The binder covers a patch on guanylate kinase from Eubacteriales made up of one face of a helix, the loop and short strand that follow it, and a second loop nearby. The surface mixes basic, polar and hydrophobic side chains.

Target sequence: MNKLICLMGKSCTGKDTIYKRLVADKELNLNILVPYTTRPIRKNELSGIEYHFVSEEEYEKFALEGAILEDRAYNTAHGIWRYFTIRDEQMISSDGNYIYIGTLEAYNKLKEKLGDDKVLPVYIEVDDSIRIDRAVRREHKQAEPKFVEMCRRFLADTEDFSDENLEAAGIKDRFRNEDLDECLSEVKAYIVRNTIGHQG

Starting nanobody (VHH): QVQLQESGGGLVQAGGSLRLSCAASGNIDDLAMMGWYRQAPGKEREFVAAILLNGNTNYADSVKGRFTISRDNAKNTVYLQMNSLKPEDTAVYYCASWKGEYWGQGTQVTVSS

Here is the predicted structure of the unmutated complex.
């Protein structure tokens, strides 16, 4: 593995669109990293895409084998849910670049495990006024809108990606997604600069 | 709009082989990740394999070493070569693009003992 690109951003910053465009970019030639979870799969989710959905027993097997790069556990009303990243043999033996969408916590833990020079952060941001407007519009399009949960997600993202937490994580560059094509151009240039052995 | 059309399903004896095809059309971004999923009677739909435009692949543990996913980007067609088939592989197989945003109608694979 040459670099692991951690794409991050609050909800409704357009990071999923940017992710799709980066994965489709033949010049970047990116591979995807799919994380693991023990939480139950949701109706519109598929194992192997958003997450590998596995049992607690499978998690314990990975842990005994020493295969876990980072993990987090949350107490929920339905028990303990785990989120984790596995050291994949294809990834280990590759000279390729990998990308995933992650949390700031996952980025920090992966950086500690793999080294600062192996994990490249890409943080996408948009003004909160634009972000909340997008969130409301998206929620109106749902069959059963859940505005209270939308608000909880908005507030949780604000806390998780606070300026203090971004600074503590060493996030020095933020990519503003006001114009998608401009943001993509900047992100692509940043990735190219940091994946061809450029030393800054 | 993405359109996906599967073919190649059928009845086969255990230990046999089948090759599924998925003809796709749509925006290149939506076709950047293509994959196969399956749903056995009474079970949840599960991931089988995925392939990126750059040829990189990802497989479910249950099919590693037996199944091979490939794509022909000039034809926008994705294939699943299924070898050493087991009765447990019996399912409806679905072609999907970009994280399951788009689905084909499915093709039945039945593996008899």
């Amino acid at each position: 593995m040459n670099k692991l690109i951690c794409l991050m951003g609050k909800s409704c910053t357009g990071k999923d669109t940017i992710y799709k465009r980066l994965v489709a970019d033949k010049e970047l030639n990116l591979n995807i990293l799919v994380p693991y979870t023990t939480r139950p799969i949701r109706k519109n989710e598929l194992s192997g895409i958003e997450y590998h959905f596995v049992s607690e027993e499978e998690y314990e097997k990975f842990a005994l084998e020493g295969a876990i790069l980072e993990d987090r556990a949350y107490n929920t009303a339905h028990g303990i849910w785990r989120y984790f990243t596995i050291r994949d043999e294809q990834m280990i033996s590759s000279d390729g670049n990998y990308i995933y969408i992650g949390t700031l916590e996952a980025y920090n833990k992966l950086k500690e495990k793999l080294g600062d020079d192996k994990v490249l952060p890409v943080y996408i941001e948009v003004d909160d006024s634009i972000r909340i407007d997008r969130a409301v519009r998206r929620e109106h399009k749902q069959a059963e809108p859940k505005f209270v949960e939308m608000c909880r997600r908005f507030l949780a993202d604000t806390e998780d990606f606070s300026d203090e937490n971004l600074e503590a994580a060493g996030i020095k560059d933020r990519f503003r997604n006001e114009d998608l094509d401009e943001c993509l151009s900047e992100v692509k240039a940043y990735i190219v600069r940091n994946t061809i052995g450029h030393q800054g | 709009q993405v359109q996906l059309q599967e073919s190649g399903g059928g009845l086969v004896q255990a230990g046999g082989s089948l090759r599924l095809s998925c003809a796709a059309s749509g925006n290149i971004d939506d076709l950047a990740m293509m994959g196969w999923y399956r749903q056995a009677p009474g079970k949840e739909r599960e991931f089988v394999a995925a392939i990126l435009l750059n040829g990189n692949t990802n497989y479910a543990d249950s099919v590693k070493g037996r199944f091979t996913i490939s794509r022909d980007n000039a034809k926008n067609t994705v294939y699943l070569q299924m070898n050493s088939l087991k009765p447990e592989d019996t399912a409806v197989y679905y072609c999907a693009s970009w994280k399951g945003e788009y689905w084909g109608q499915g093709t039945q694979v039945t593996v008899s003992s």

Residues are numbered sequentially along each chain, not by an antibody scheme. Every structure and binding outcome here comes from computation, and none has been measured.

At the start, the binder's CDR1 and CDR3 meet the target helix from Tyr19 to Ala24. CDR2 reaches the target's Ala24 and its stretch from Asn29 to Asn31, while the framework and CDR3 cover the target loop from Leu46 to Ile49. Changes are always to the binder, and each trial is built on and compared with the working design, the best so far.

Trial 1 makes L52M/L53H in CDR2, and predicted binding is greatly reduced. The binder's Leu52 rests against target Asn31 and its Leu53 against target Ala24. With a flexible methionine and a polar ring in their places, the binder cannot be placed reliably, so the loss cannot be traced to a particular contact.

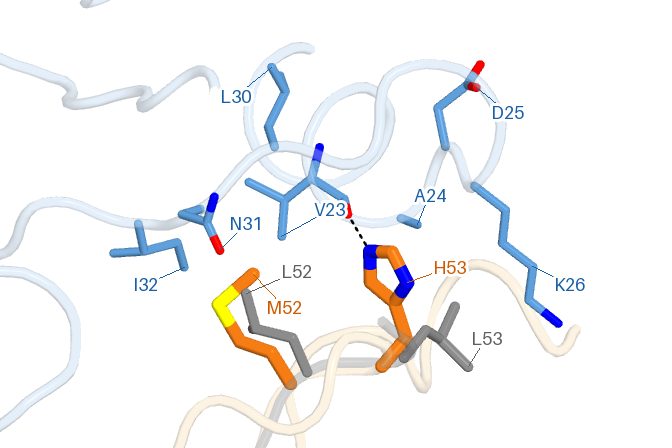
L52M/L53H near target Ala24, Asn31 and Ile32, with old side chains in gray, new ones in orange and target residues in blue. Each close-up shows one of several predicted models, with close polar atoms joined by dashes; some don't hold up in repeat predictions, and the text doesn't count them.

Trial 2, I28E/D29E/T57S, is superior by the score. In CDR1, Ile28 has no steady partner, whereas Glu28 forms a salt bridge with target Lys26. Glu29 keeps the salt bridge that Asp29 makes to target Arg21, and Ser57 in CDR2 just grazes target Gln90. Adding an acid beside a basic patch is the likeliest source of the gain, which comes despite the binder's Asp61 now lying near the like-charged target Glu58. All three changes enter the working design.

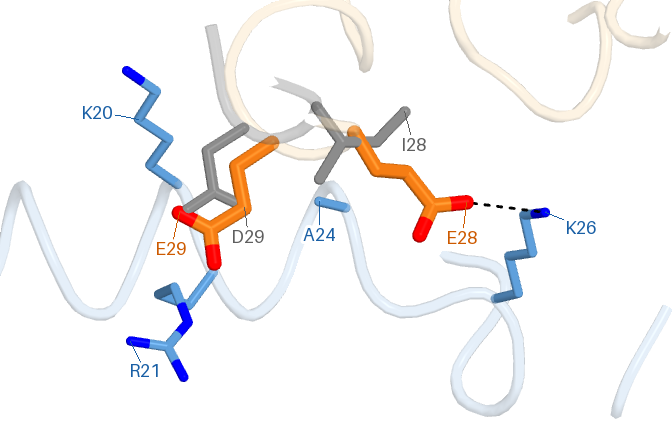
I28E and D29E with target Lys20, Arg21, Ala24 and Lys26.

Trial 3 brings M33W/L53I, and predicted binding improves. In CDR1, Met33 touches target Ile32, while Trp33 lays its broad ring against target Ile49. In CDR2, Ile53 keeps the leucine's contact with target Ala24 and adds one with Lys26, whose long stem offers nonpolar surface. Either change could be improving the hydrophobic fit, and both are carried forward.

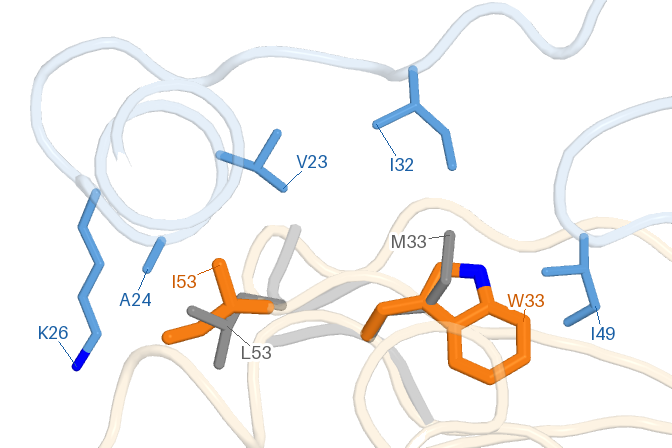
M33W/L53I with target Ala24, Lys26, Ile32 and Ile49.

Trial 4, L52G/I53T, is inferior by the score. In the working design Leu52 lies against target Asn31 and Ile32, and glycine has no side chain to fill that space. The smaller Thr53 retains target Lys26 but gives up Ala24. The binder's Asn56 also loses its hydrogen bond to target Asn31. A new backbone hydrogen bond between binder Ser57 and target Gln90 apparently does not make up for these losses.

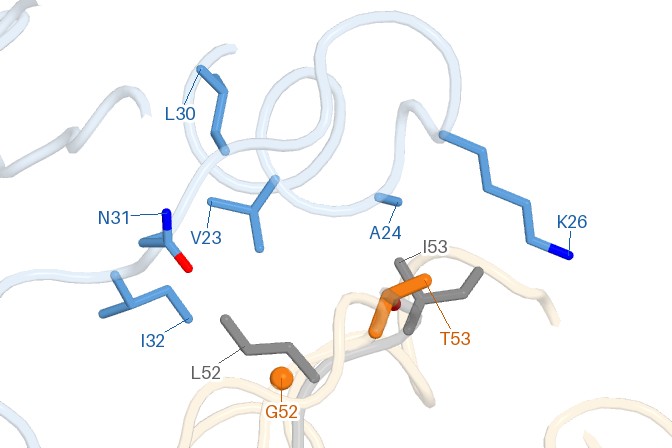
L52G/I53T beside target Ala24, Lys26, Asn31 and Ile32.

With E28L/W98F in trial 5, predicted binding falls sharply. Leu28 cannot form the salt bridge to target Lys26 and only brushes Ala24. In CDR3, Phe98 meets the same target residues as the tryptophan, Tyr19, Lys20 and Val23, though with a smaller ring. The lost charge pair is the visible difference, but thinner coverage of the helix may matter too.

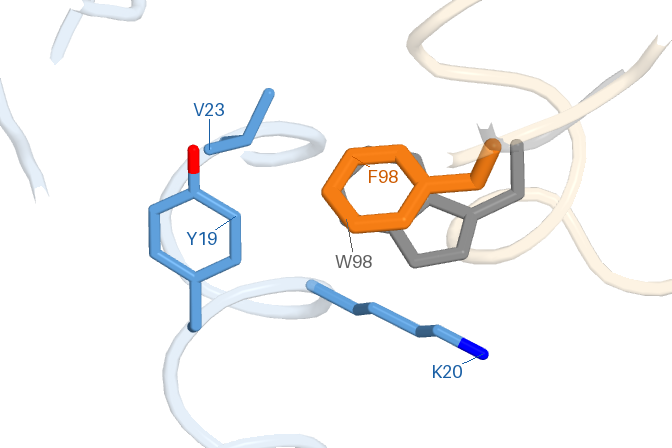
W98F against target Tyr19, Lys20 and Val23.

Trial 6 combines L52R/I53Y/E101M and is far inferior by the score. Arg52 still touches target Ile32 and hydrogen-bonds to the backbone of Val23 and Leu30. Tyr53 keeps the isoleucine's contacts and bonds to the backbone of target Asp25. Against this, the binder's Asn54 loses its hydrogen bonds to target Leu30 and Asn31, and Met101 in CDR3 abandons the glutamate's salt bridge to target Lys20. The bulkier CDR2 residues may be winning their bonds at a neighbour's expense.

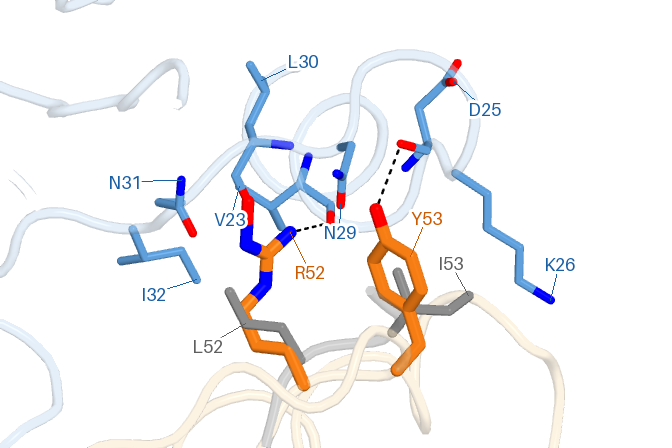
L52R and I53Y with target Val23, Asp25, Leu30, Asn31 and Ile32.

In trial 7, L52G/I53R reduces predicted binding. Gly52 again leaves target Asn31 and Ile32 without the leucine's cover. Arg53 still reaches target Ala24 and Lys26, but sets a positive charge beside that lysine. Hydrogen bonds from binder Asn54 to target Asn29 and from binder Asn56 to target Asn31 disappear. New contacts with target Ala24, Ile32 and His52 elsewhere on the binder seem not to compensate.

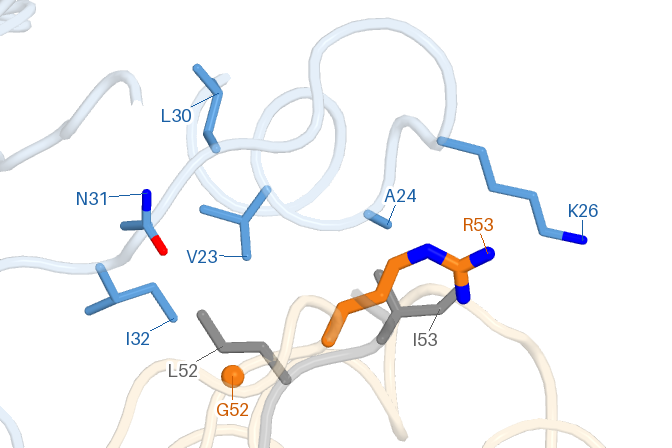
L52G/I53R next to target Ala24, Lys26, Asn31 and Ile32.

Trial 8 introduces A32M/N56Y/W98Q, and predicted binding drops steeply. In the working design, Ala32 of CDR1 sits against target Val23 and Ala24, Asn56 hydrogen-bonds to target Asn31, and Trp98 covers the helix. The variant has no dependable modelled position. Crowding at 32, a lost polar match at 56 and removal of the ring at 98 are all plausible causes.

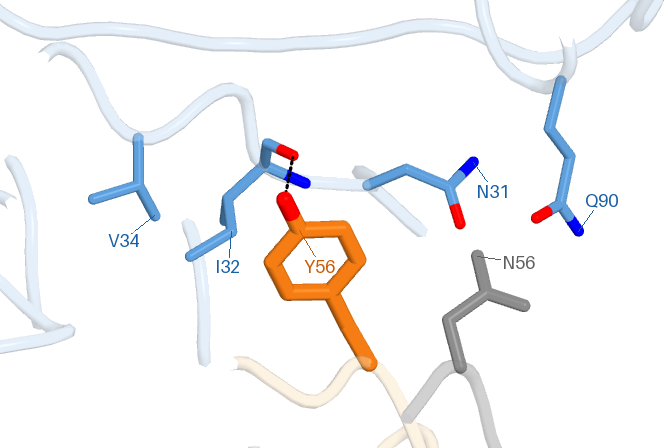
N56Y near target Asn31, Ile32, Val34 and Gln90.

Trial 9, G100R/E101S in CDR3, leaves predicted binding essentially unchanged. Gly100 only skims target Ile49, whereas Arg100 forms a salt bridge with target Glu50, lies against Leu46 and hydrogen-bonds to the backbone of Asn44. Ser101 gives up the salt bridge to target Lys20. Gain and loss may cancel, or neither may count for much. The working design keeps Gly100 and Glu101.

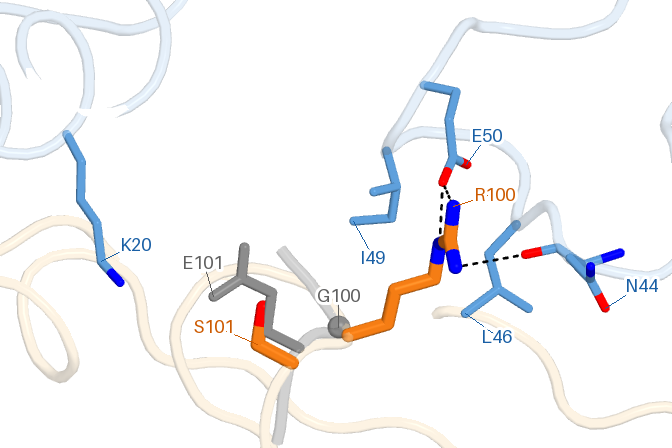
G100R/E101S with target Lys20, Asn44, Leu46 and Glu50.

Trial 10 makes D30Q/W98D and is much inferior by the score. It neutralizes the binder's Asp30, a salt-bridge partner of target Lys20, and replaces the ring over target Tyr19, Lys20 and Val23 with a small acid. No credible arrangement of the complex emerges. Offering the lysine an acid from position 98 does not rescue the design, perhaps because that site needs a large nonpolar surface.

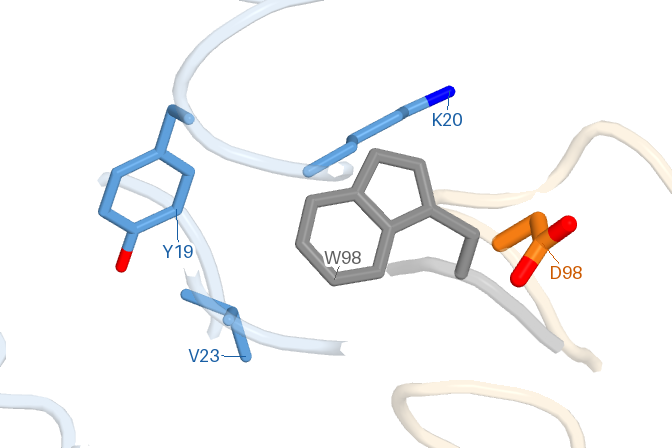
W98D beside target Tyr19, Lys20 and Val23.

Predicted binding is reduced by W33R/K99F in trial 11. Both original residues rest on target Ile49, and Lys99 of CDR3 also hydrogen-bonds to its backbone. Arg33 contacts target Ile32 instead, while Phe99 keeps the contact with Ile49 but not the bond. A weaker hold on this loop is a reasonable explanation.

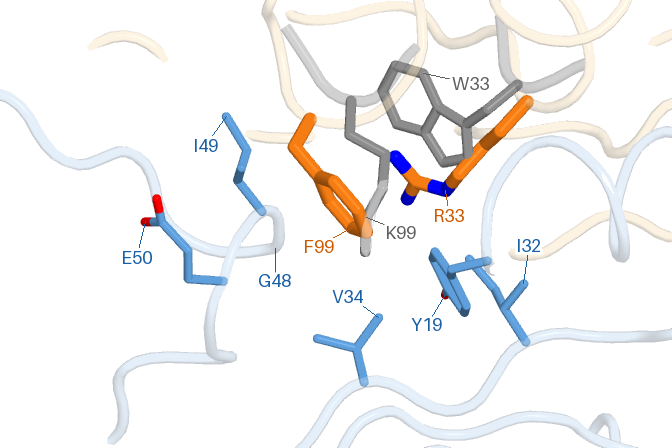
W33R/K99F with target Ile32, Gly48, Ile49 and Glu50.

Trial 12, A32P/L52G/K99F, is inferior by the score, and by a wide margin. Pro32 keeps target Ala24 but loses Val23, and Gly52 has no steady contact. Phe99 spreads over target Lys20, Val23 and Ile49 without the backbone hydrogen bond. The binder shifts as a whole: its Asp30 and Trp98 part from target Lys20, and its Tyr37 leaves target Ile49. The damage thus appears to extend well beyond the changed sites.

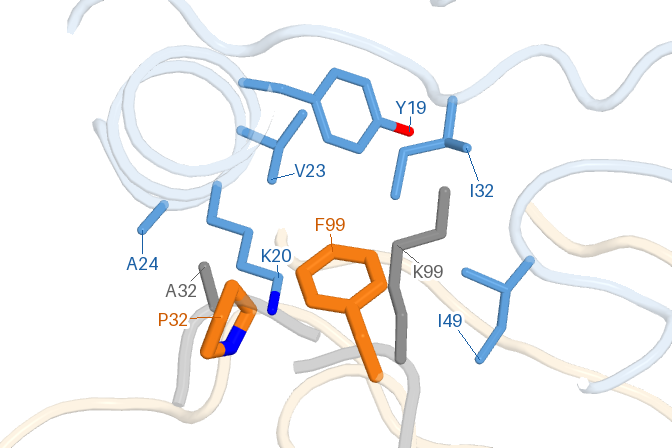
A32P and K99F with target Lys20, Val23, Ala24 and Ile49.

Under I53M/E101R in trial 13, predicted binding declines. Met53 touches target Lys26 but, unlike isoleucine, misses Ala24. Arg101 finds no steady partner and puts a positive charge where the glutamate pairs with target Lys20. The binder's Lys99 gains a hydrogen bond to target Tyr19, which seems too little to offset either effect.

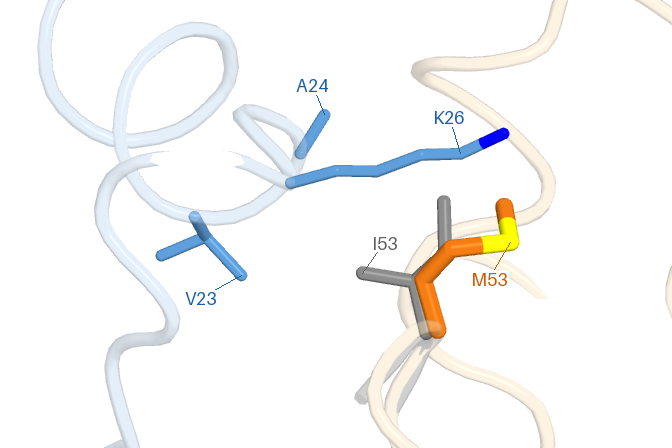
I53M near target Val23, Ala24 and Lys26.

Trial 14 makes L52H/K99M, and predicted binding is strongly reduced. His52 trades the leucine's contacts with target Asn31 and Ile32 for a hydrogen bond to the backbone of Val23. Met99 stays on target Ile49 but no longer bonds to its backbone, and the binder's Trp33 picks up target Ile32. As with arginine, a backbone bond from position 52 looks a poor substitute for the leucine's fit, although the change at 99 may share the blame.

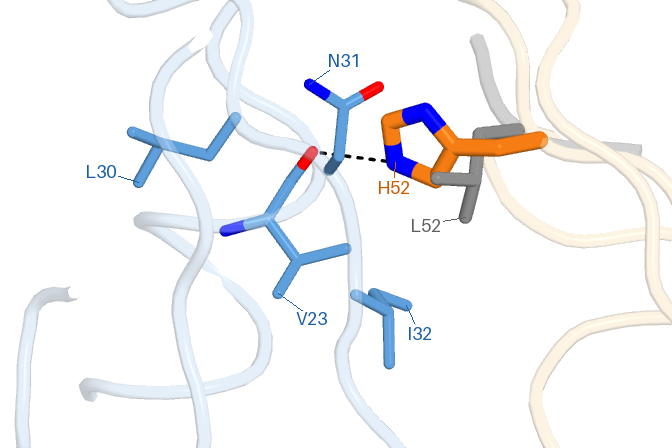
L52H with target Val23, Leu30, Asn31 and Ile32.

In trial 15, E29Y/A32Y in CDR1 is far inferior by the score. Glu29 lies along target Lys20 and Arg21, and Ala32 fits against target Val23 and Ala24. With two tyrosines the predicted placement becomes uncertain, so there are no contacts to compare. There may be too little room for the rings against the helix, and a basic surface also loses an acidic neighbour.

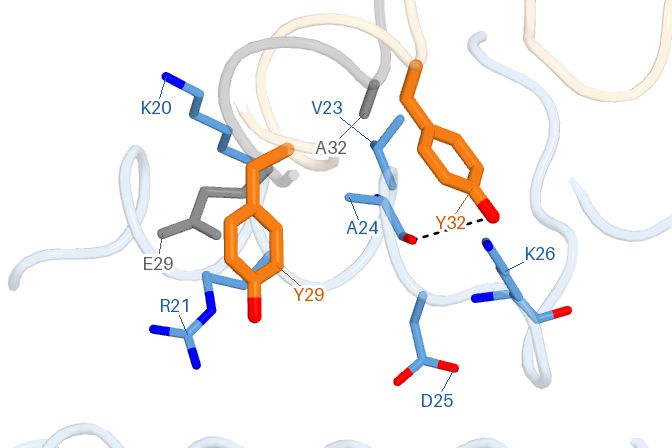
E29Y/A32Y along target Lys20, Arg21, Val23 and Ala24.

Trial 16, W33T/L52N, lowers predicted binding greatly. Smaller polar residues replace the tryptophan on target Ile49 and the leucine on target Asn31 and Ile32, and the complex cannot be modelled with confidence. Removing two hydrophobic supports at once is the probable cause.

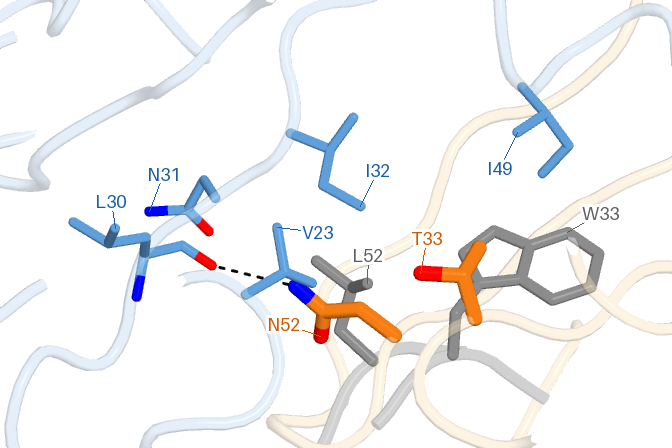
W33T/L52N near target Asn31, Ile32 and Ile49.

The best design overall is the one from trial 3, which carries I28E/D29E/M33W/L53I/T57S. It is far superior to the start by the score, and its interface is predicted with confidence.

Final nanobody: QVQLQESGGGLVQAGGSLRLSCAASGNEEDLAWMGWYRQAPGKEREFVAAILINGNSNYADSVKGRFTISRDNAKNTVYLQMNSLKPEDTAVYYCASWKGEYWGQGTQVTVSS

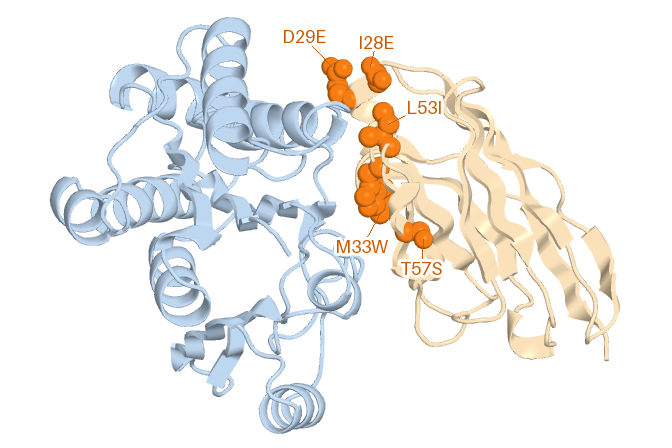
The whole final complex, with the target in pale blue, the binder in pale orange and the side chains that differ from the start as orange spheres.

Every trial alters several residues, so the preferences at single positions are inferences. On the helix and the loop just after it, the predictions favor acids facing the target's basic residues: binder Glu28 for Lys26, Glu29 beside Lys20 and Arg21, and Asp30 and Glu101 for Lys20. Glu101 seems negotiable, since serine is tolerated there alongside Arg100. The helix's nonpolar surface is best matched by a large ring, binder Trp98, and a small residue, binder Ala32.

In CDR2, the predictions favor branched hydrophobic side chains, Leu52 on target Asn31 and Ile32 and Ile53 on target Ala24 and Lys26. Beside them, binder Asn54 and Asn56 supply hydrogen bonds to the target stretch from Asn29 to Asn31. At the second loop, binder Trp33 and Lys99 hold target Ile49, the lysine also bonding to its backbone, while framework Tyr37, Arg45 and Trp103 cover target Leu46.

The predictions argue against bulk or proline at binder position 32, positive charge facing target Lys20 or Lys26, and replacing Leu52, Trp33, Trp98 or Lys99. They also give little reason to pursue a new hydrogen bond that costs existing hydrophobic contact or disturbs the CDR2 asparagines.